Mutating a minibinder against a Pseudomonas syringae MutT/nudix protein

The starting design, an 88-residue minibinder, lay with its single strand paired to a strand of the target, a MutT/nudix protein from the Pseudomonas syringae group. Every structure and binding outcome here was predicted by computation, and none was measured.

Target sequence: MKQRATVICKRDGQVLYVRKPKSRWALPGGKIEAGETPFQAAVRELCEETGLENLDLLYLAVYEKGEVTHYVFTTQVPASSEPSPQTNGLRPTISGP

Starting binder: VSEEEREELKKALPFLLFGEEDGEPAEDYRWATPSEAYRENIREIKEEGVGEDGLEWIIESLEEAKEEMKREDPELFKELVELVRENQ

Backbone model:
Amino acid sequence: MKQRATVICKRDGQVLYVRKPKSRWALPGGKIEAGETPFQAAVRELCEETGLENLDLLYLAVYEKGEVTHYVFTTQVPASSEPSPQTNGLRPTISGP
Amino acid sequence: VSEEEREELKKALPFLLFGEEDGEPAEDYRWATPSEAYRENIREIKEEGVGEDGLEWIIESLEEAKEEMKREDPELFKELVELVRENQ
Repeated sequence: MKQRATVICKRDGQVLYVRKPKSRWALPGGKIEAGETPFQAAVRELCEETGLENLDLLYLAVYEKGEVTHYVFTTQVPASSEPSPQTNGLRPTISGP
Repeated sequence: VSEEEREELKKALPFLLFGEEDGEPAEDYRWATPSEAYRENIREIKEEGVGEDGLEWIIESLEEAKEEMKREDPELFKELVELVRENQ
């Protein structure tokens, strides 16, 4: 049984979608690793895929389809937070000193 | 779970990740409505030529979210149904 955590990130009536190589637009998320809770995986995957951190993730639902269980979270993203496709928060320092 | 939360979930279902792409950094990102994200994926499927993968995604999306599509974007719903009919 595969378990995945997924985050619906909302801002101004819109939702954040990501695209990985050879993939369709999808919600941020990924496999829950051994020793992680669904919440911890959601936080980790969101950071890995988008660079977003320090958001209040709220559990929304569990959804089962096929051999996959999805733990779905929702969050509001402040306008000051901008996603980055770079790994682990490496970003241009546009707003730095 | 409120009615708002149920609708939020139903609009999200077609975009849940099922594949081997887990853990990789996103190549790109986009703020969009669900209808806009649908249309982008459909555009890419049609640009590639509707294949087995693209058709499967369309069918699964309809199974998960057809009532929301019919209400929110009836033209998109009609296009998806037609694509399935043309490619089965």

Binder residues 27 to 32 made backbone hydrogen bonds with target Val15, Tyr17 and Arg19. The binder's first helix and following loop covered a largely hydrophobic surface including target Ile8, Leu60 and Tyr63, while its second helix rested against target Arg24 and Trp25.

The first variant changed two strand residues, glutamate 27 to glutamine and tryptophan 31 to lysine. Glu27 had touched target Lys20 and Pro21, and Trp31 had nestled among target Cys9, Arg11, Leu16, Val77 and their neighbours. Predicted binding was reduced. Gln27 kept its backbone pairing, but Lys31 reached only target Arg11 and Gln14. Trading a broad ring for a positive charge beside an arginine probably hurt, though neither mutation was tried alone.

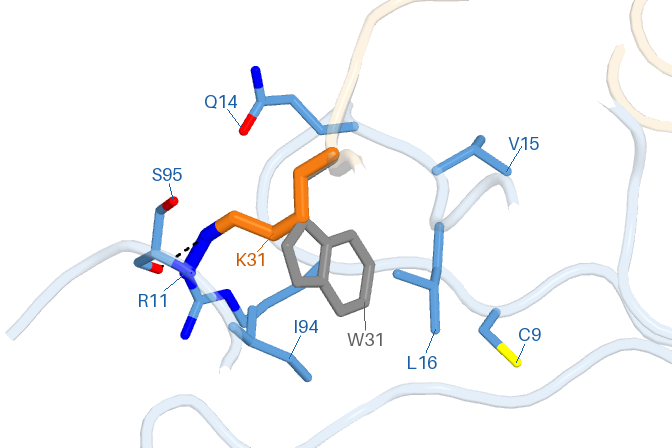
Tryptophan 31 (gray) to lysine (orange), with target residues including Arg11, Gln14 and Leu16 in blue. These views use one predicted model apiece and draw its polar contacts as dashes; a bond that most other predictions lack is treated as absent in the text.

Again from the start came leucine 16 to tyrosine, glutamate 24 to lysine and tyrosine 29 to glutamate. Leu16 had contacted target Thr6, Tyr63 and His70, Glu24 very little, and Tyr29 target Leu16, Pro83 and Pro85. Predicted binding was essentially unchanged. The binder shifted, bringing Tyr16 to target Ile8 and Val15, Lys24 to target Lys20 and Glu29 to target Thr50, perhaps an even exchange of contacts.

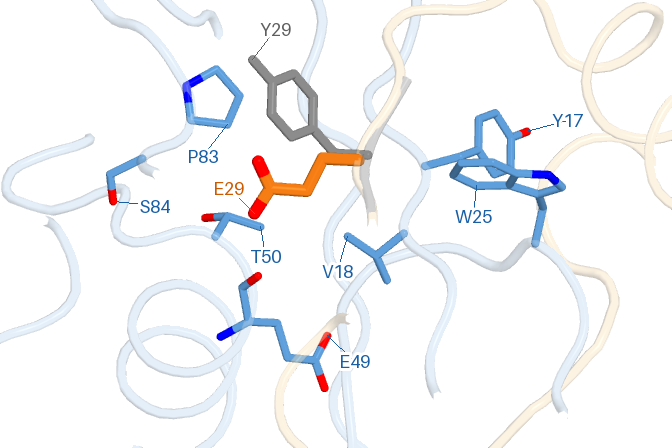
Tyrosine 29 to glutamate, with target Val18, Thr50 and Pro83.

Mutating glutamate 44 to isoleucine altered a second-helix residue salt-bridged to target Arg19. The predicted effect was neutral. Ile44 leaned against target Arg19 and Arg24, so packing may have compensated for the lost charge pair.

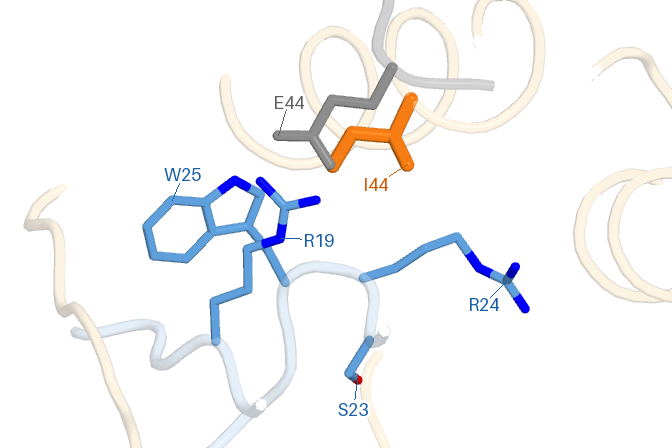
Glutamate 44 to isoleucine, beside target Arg19 and Arg24.

Next, alanine 26 to tyrosine was paired with tyrosine 29 to arginine. Ala26 had touched target Val18, while Tyr29 lay on target Leu16, Pro83 and Pro85. Predicted binding stayed about level. Tyr26 extended to target Arg19, Lys20 and Glu49, and Arg29 hydrogen-bonded to the backbone of target Ser84, but the extra contacts brought no evident benefit.

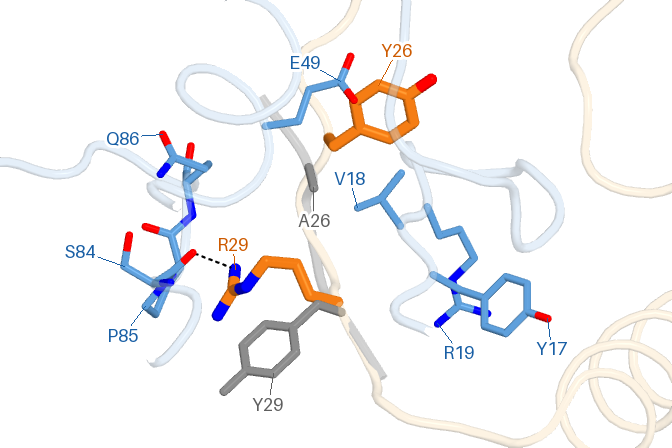
Tyrosine 29 to arginine and alanine 26 to tyrosine, with target Val18, Glu49 and Ser84.

Another variant combined valine 1 to lysine, glutamate 24 to tryptophan and asparagine 41 to tryptophan. The first two had only grazed the target, whereas Asn41 sat against target Arg24 and Trp25, hydrogen-bonding to the latter's backbone. This was expected to be a weaker binder. Lys1 and Trp24 made little or no contact, and Trp41 merely brushed target Arg24. The ring may have been too bulky there, although some first-helix contacts also disappeared.

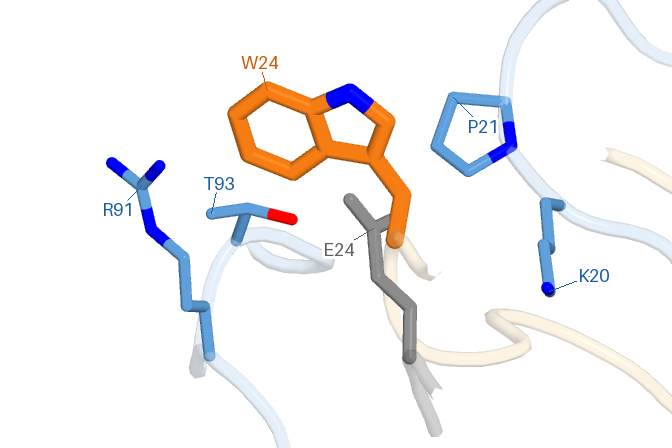
Glutamate 24 to tryptophan, near target Lys20 and Pro21.

Isoleucine 45, which rested on target Arg24, was then mutated to tyrosine. Predicted binding hardly moved. Tyr45 hydrogen-bonded to the same arginine, apparently a fair substitute for the packing.

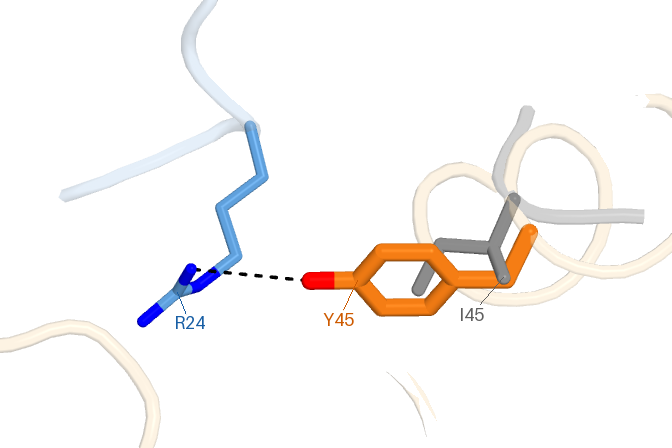
Isoleucine 45 to tyrosine, beside target Arg24.

Glutamate 21 to arginine and tyrosine 29 to aspartate changed a loop residue touching target Lys20 and the ring on target Leu16, Pro83 and Pro85. With predicted binding about the same, the starting design remained the running best. Arg21 kept a backbone hydrogen bond to that lysine, and Asp29 still reached target Leu16 and Pro83, suggesting that neither original side chain was essential.

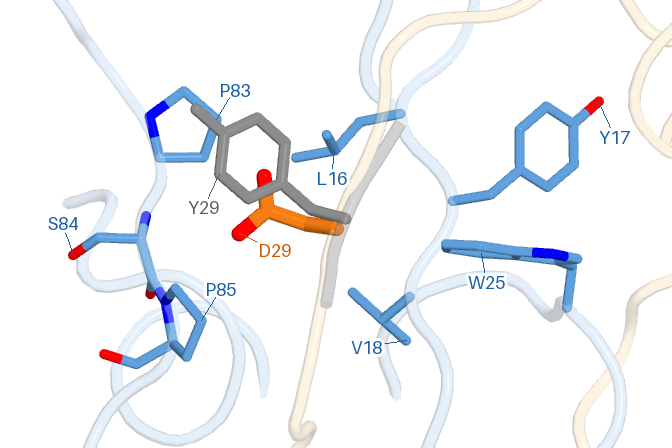
Tyrosine 29 to aspartate, with target Leu16, Pro83 and Pro85.

Leucine 17 to proline came together with alanine 32 to glycine. Leu17 had made a backbone hydrogen bond to target Arg4, and Ala32 had paired with target Val15 and touched target Tyr17. Predicted binding was improved, making this the running best. Pro17 settled against target Tyr17, Trp25 and Ala26 and took over binder Phe15's backbone bond to target Leu27. Gly32 kept its pairing, and the first helix rearranged its contacts. A better-seated loop is a plausible reason, but the two mutations were not separated.

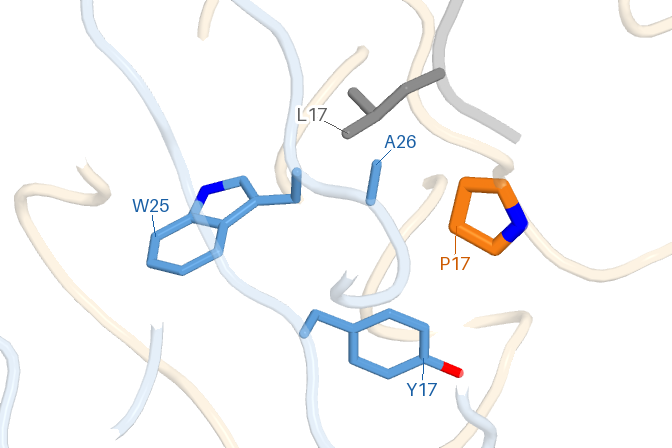
Leucine 17 to proline, with the old binder laid onto the new pose, near target Tyr17, Trp25 and Ala26.

On that background came alanine 26 to valine and asparagine 41 to glutamine. Ala26 had touched target Val18 and Glu49, and Asn41 still held target Arg24 and Trp25. The predicted effect was negative. Val26 added target Lys20, but Gln41 lost both packing and hydrogen bonding with target Trp25, and binder Ile45 left target Arg24. The longer side chain may have fitted poorly at 41.

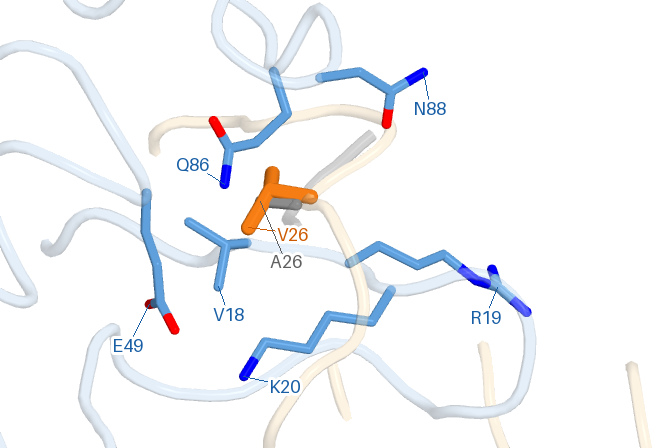
Alanine 26 to valine, with target Val18, Lys20 and Glu49.

The next variant carried glutamate 21 to tyrosine, threonine 33 to isoleucine and asparagine 41 to methionine. Glu21's backbone had bonded to target Arg4 and Lys20, Thr33 had skimmed target Tyr17, and Asn41 had engaged target Arg24 and Trp25. Predicted binding was far weaker. Tyr21 lost the bond to the lysine, Ile33 stayed peripheral, and Met41 let go of target Trp25. Losses in the loop and helix may have compounded each other.

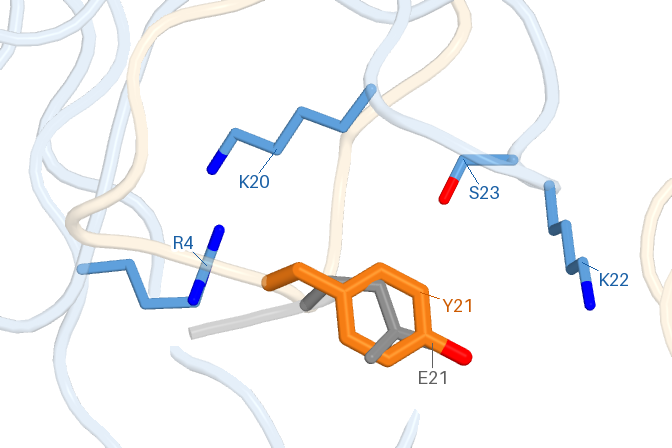
Glutamate 21 to tyrosine, with target Arg4 and Lys20.

Leucine 13 to lysine, proline 34 to alanine and glutamate 44 to aspartate followed. The old residues had, respectively, rested on target Tyr63, grazed target Tyr17 and salt-bridged target Arg19. The set was predicted to diminish binding. Lys13 and Asp44 kept their partners and Ala34 gained a backbone hydrogen bond to target Tyr17, so the contacts do not explain the decline.

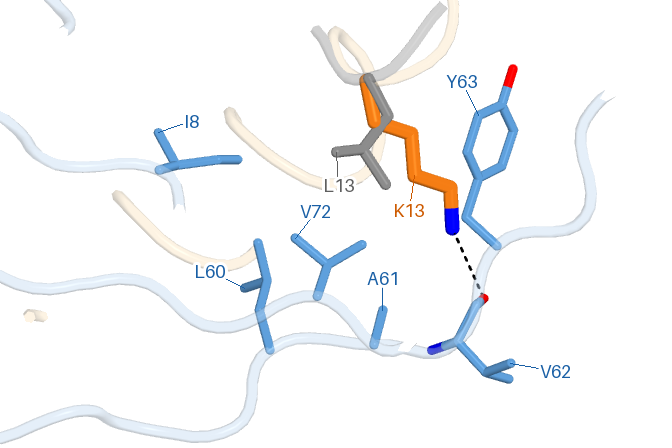
Leucine 13 to lysine, with target Ile8, Tyr63 and Val72.

Valine 1 to tyrosine was tried with glycine 19 to glutamate. Val1 had lain against target Leu58, and Gly19's backbone had bonded to target Arg4. Predicted binding was reduced. Tyr1 found no stable partner, while Glu19 formed salt bridges with target Arg4 and Lys20 but approached target Glu49. That repulsion, the loss of glycine's flexibility or the lost valine contact could have outweighed the bridges.

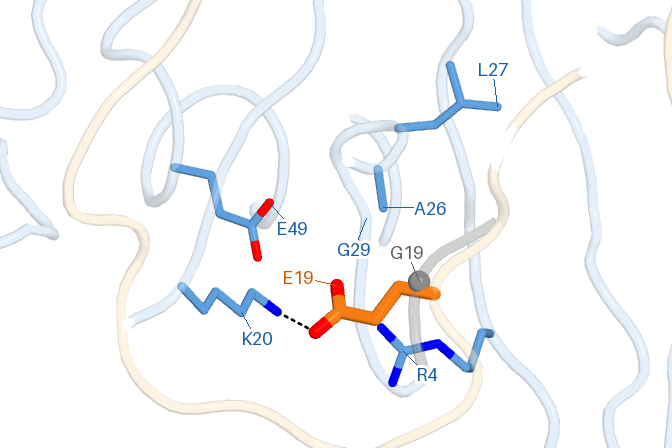
Glycine 19 to glutamate, among target Arg4, Lys20 and Glu49.

Then came glutamate 5 to aspartate, alanine 12 to leucine and arginine 30 to leucine. Glu5 had salt-bridged target Lys10, Ala12 had no lasting contact, and Arg30 had paired with target Tyr17 and touched target Trp25. Predicted binding was stronger, and all three joined the running best. Neither Asp5 nor Leu12 held the target, while Leu30 kept the backbone bond and lay against both aromatic residues. That hydrophobic fit is the likeliest explanation, though it was not isolated.

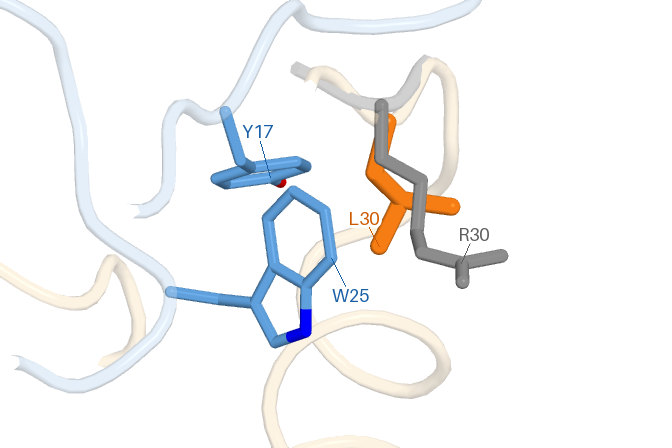
Arginine 30 to leucine, beside target Tyr17 and Trp25.

A loop variant changed proline 17 to tyrosine, glycine 19 to aspartate and glutamate 21 to aspartate. Pro17 had sat on target Tyr17, Trp25 and Ala26, and both other residues had bonded to target Arg4 through their backbones. The predicted effect was neutral, so the running best stood. Tyr17's backbone now bonded to target Arg4, Asp19 salt-bridged target Lys20, and Asp21 made little contact. The loop seemed to have more than one workable arrangement.

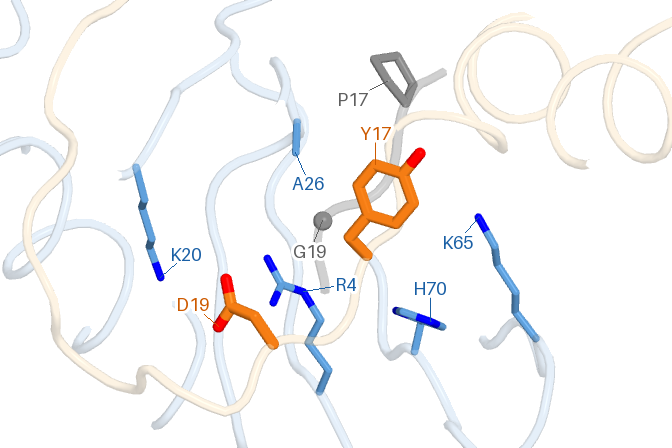
Proline 17 to tyrosine and glycine 19 to aspartate, with the old binder laid onto the new pose, near target Arg4, Lys20 and Ala26.

Proline 25 to glycine, glycine 32 to glutamine and glutamate 64 to serine were made together. Pro25 had been peripheral, Gly32 had paired with target Val15, and Glu64, in the third helix, had hydrogen-bonded to target Tyr63 and touched target Lys65. The result was expected to be a weaker binder. Gln32 gained packing against target Tyr17, but Gly25 remained marginal and Ser64 scarcely reached its partners. A looser loop or the lost third-helix contacts may have been responsible.

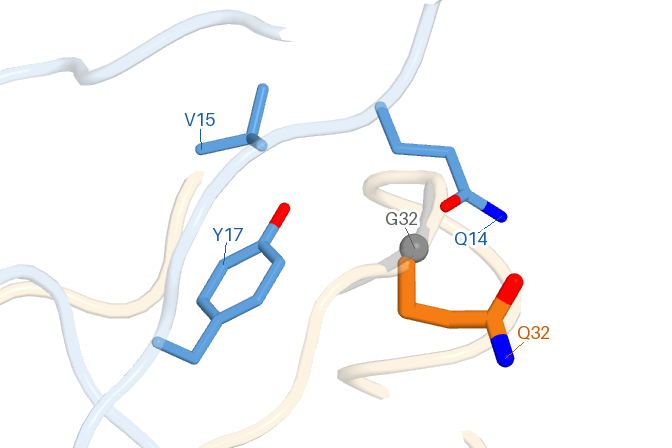
Glycine 32 to glutamine, with target Gln14, Val15 and Tyr17.

Asparagine 41 to isoleucine was tried alone, replacing the side chain that lay on target Arg24 and Trp25 and bonded to the latter's backbone. The mutation was predicted to boost binding and was kept. Ile41 gave up the hydrogen bond but, unlike tryptophan, glutamine or methionine, stayed against both residues. Its compact, branched shape probably suited that surface.

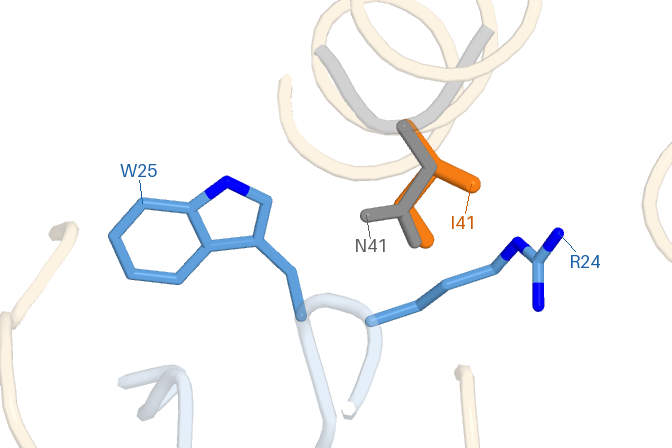
Asparagine 41 to isoleucine, beside target Arg24 and Trp25.

That variant was the best overall, carrying Asp5, Leu12, Pro17, Leu30, Gly32 and Ile41. Its interface was confidently modelled, and its predicted binding was far stronger than the starting design's.

Final binder: VSEEDREELKKLLPFLPFGEEDGEPAEDYLWGTPSEAYREIIREIKEEGVGEDGLEWIIESLEEAKEEMKREDPELFKELVELVRENQ

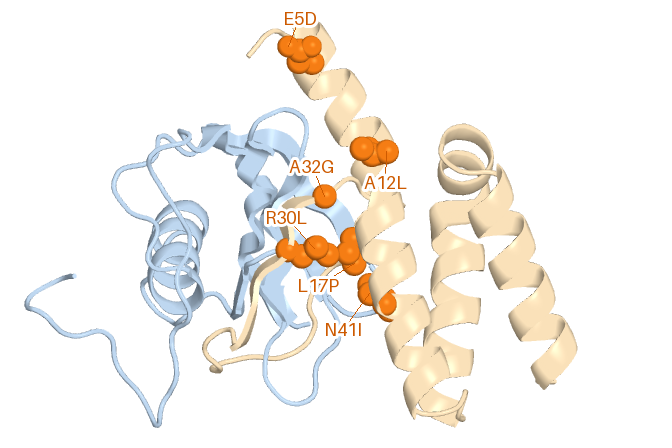
The final complex, with the target pale blue, the binder pale orange and side chains that differ from the start as orange spheres.

Against this target, the predictions favor a binder strand at 27 to 32 paired with target Val15, Tyr17 and Arg19, probably with a large aromatic at 31 and a hydrophobic residue at 30. They favor nonpolar packing around target Trp25, most clearly from isoleucine at 41, with proline at 17 a compatible but replaceable neighbour. Binder positions 29, 44 and 45 tolerated quite different chemistry, and extra contacts or salt bridges did not guarantee a predicted gain. The cautions are less certain because they come from combined mutations: avoid long or bulky residues at 41, lysine at 31 or 13, and shortening Glu64 away from target Tyr63 and Lys65.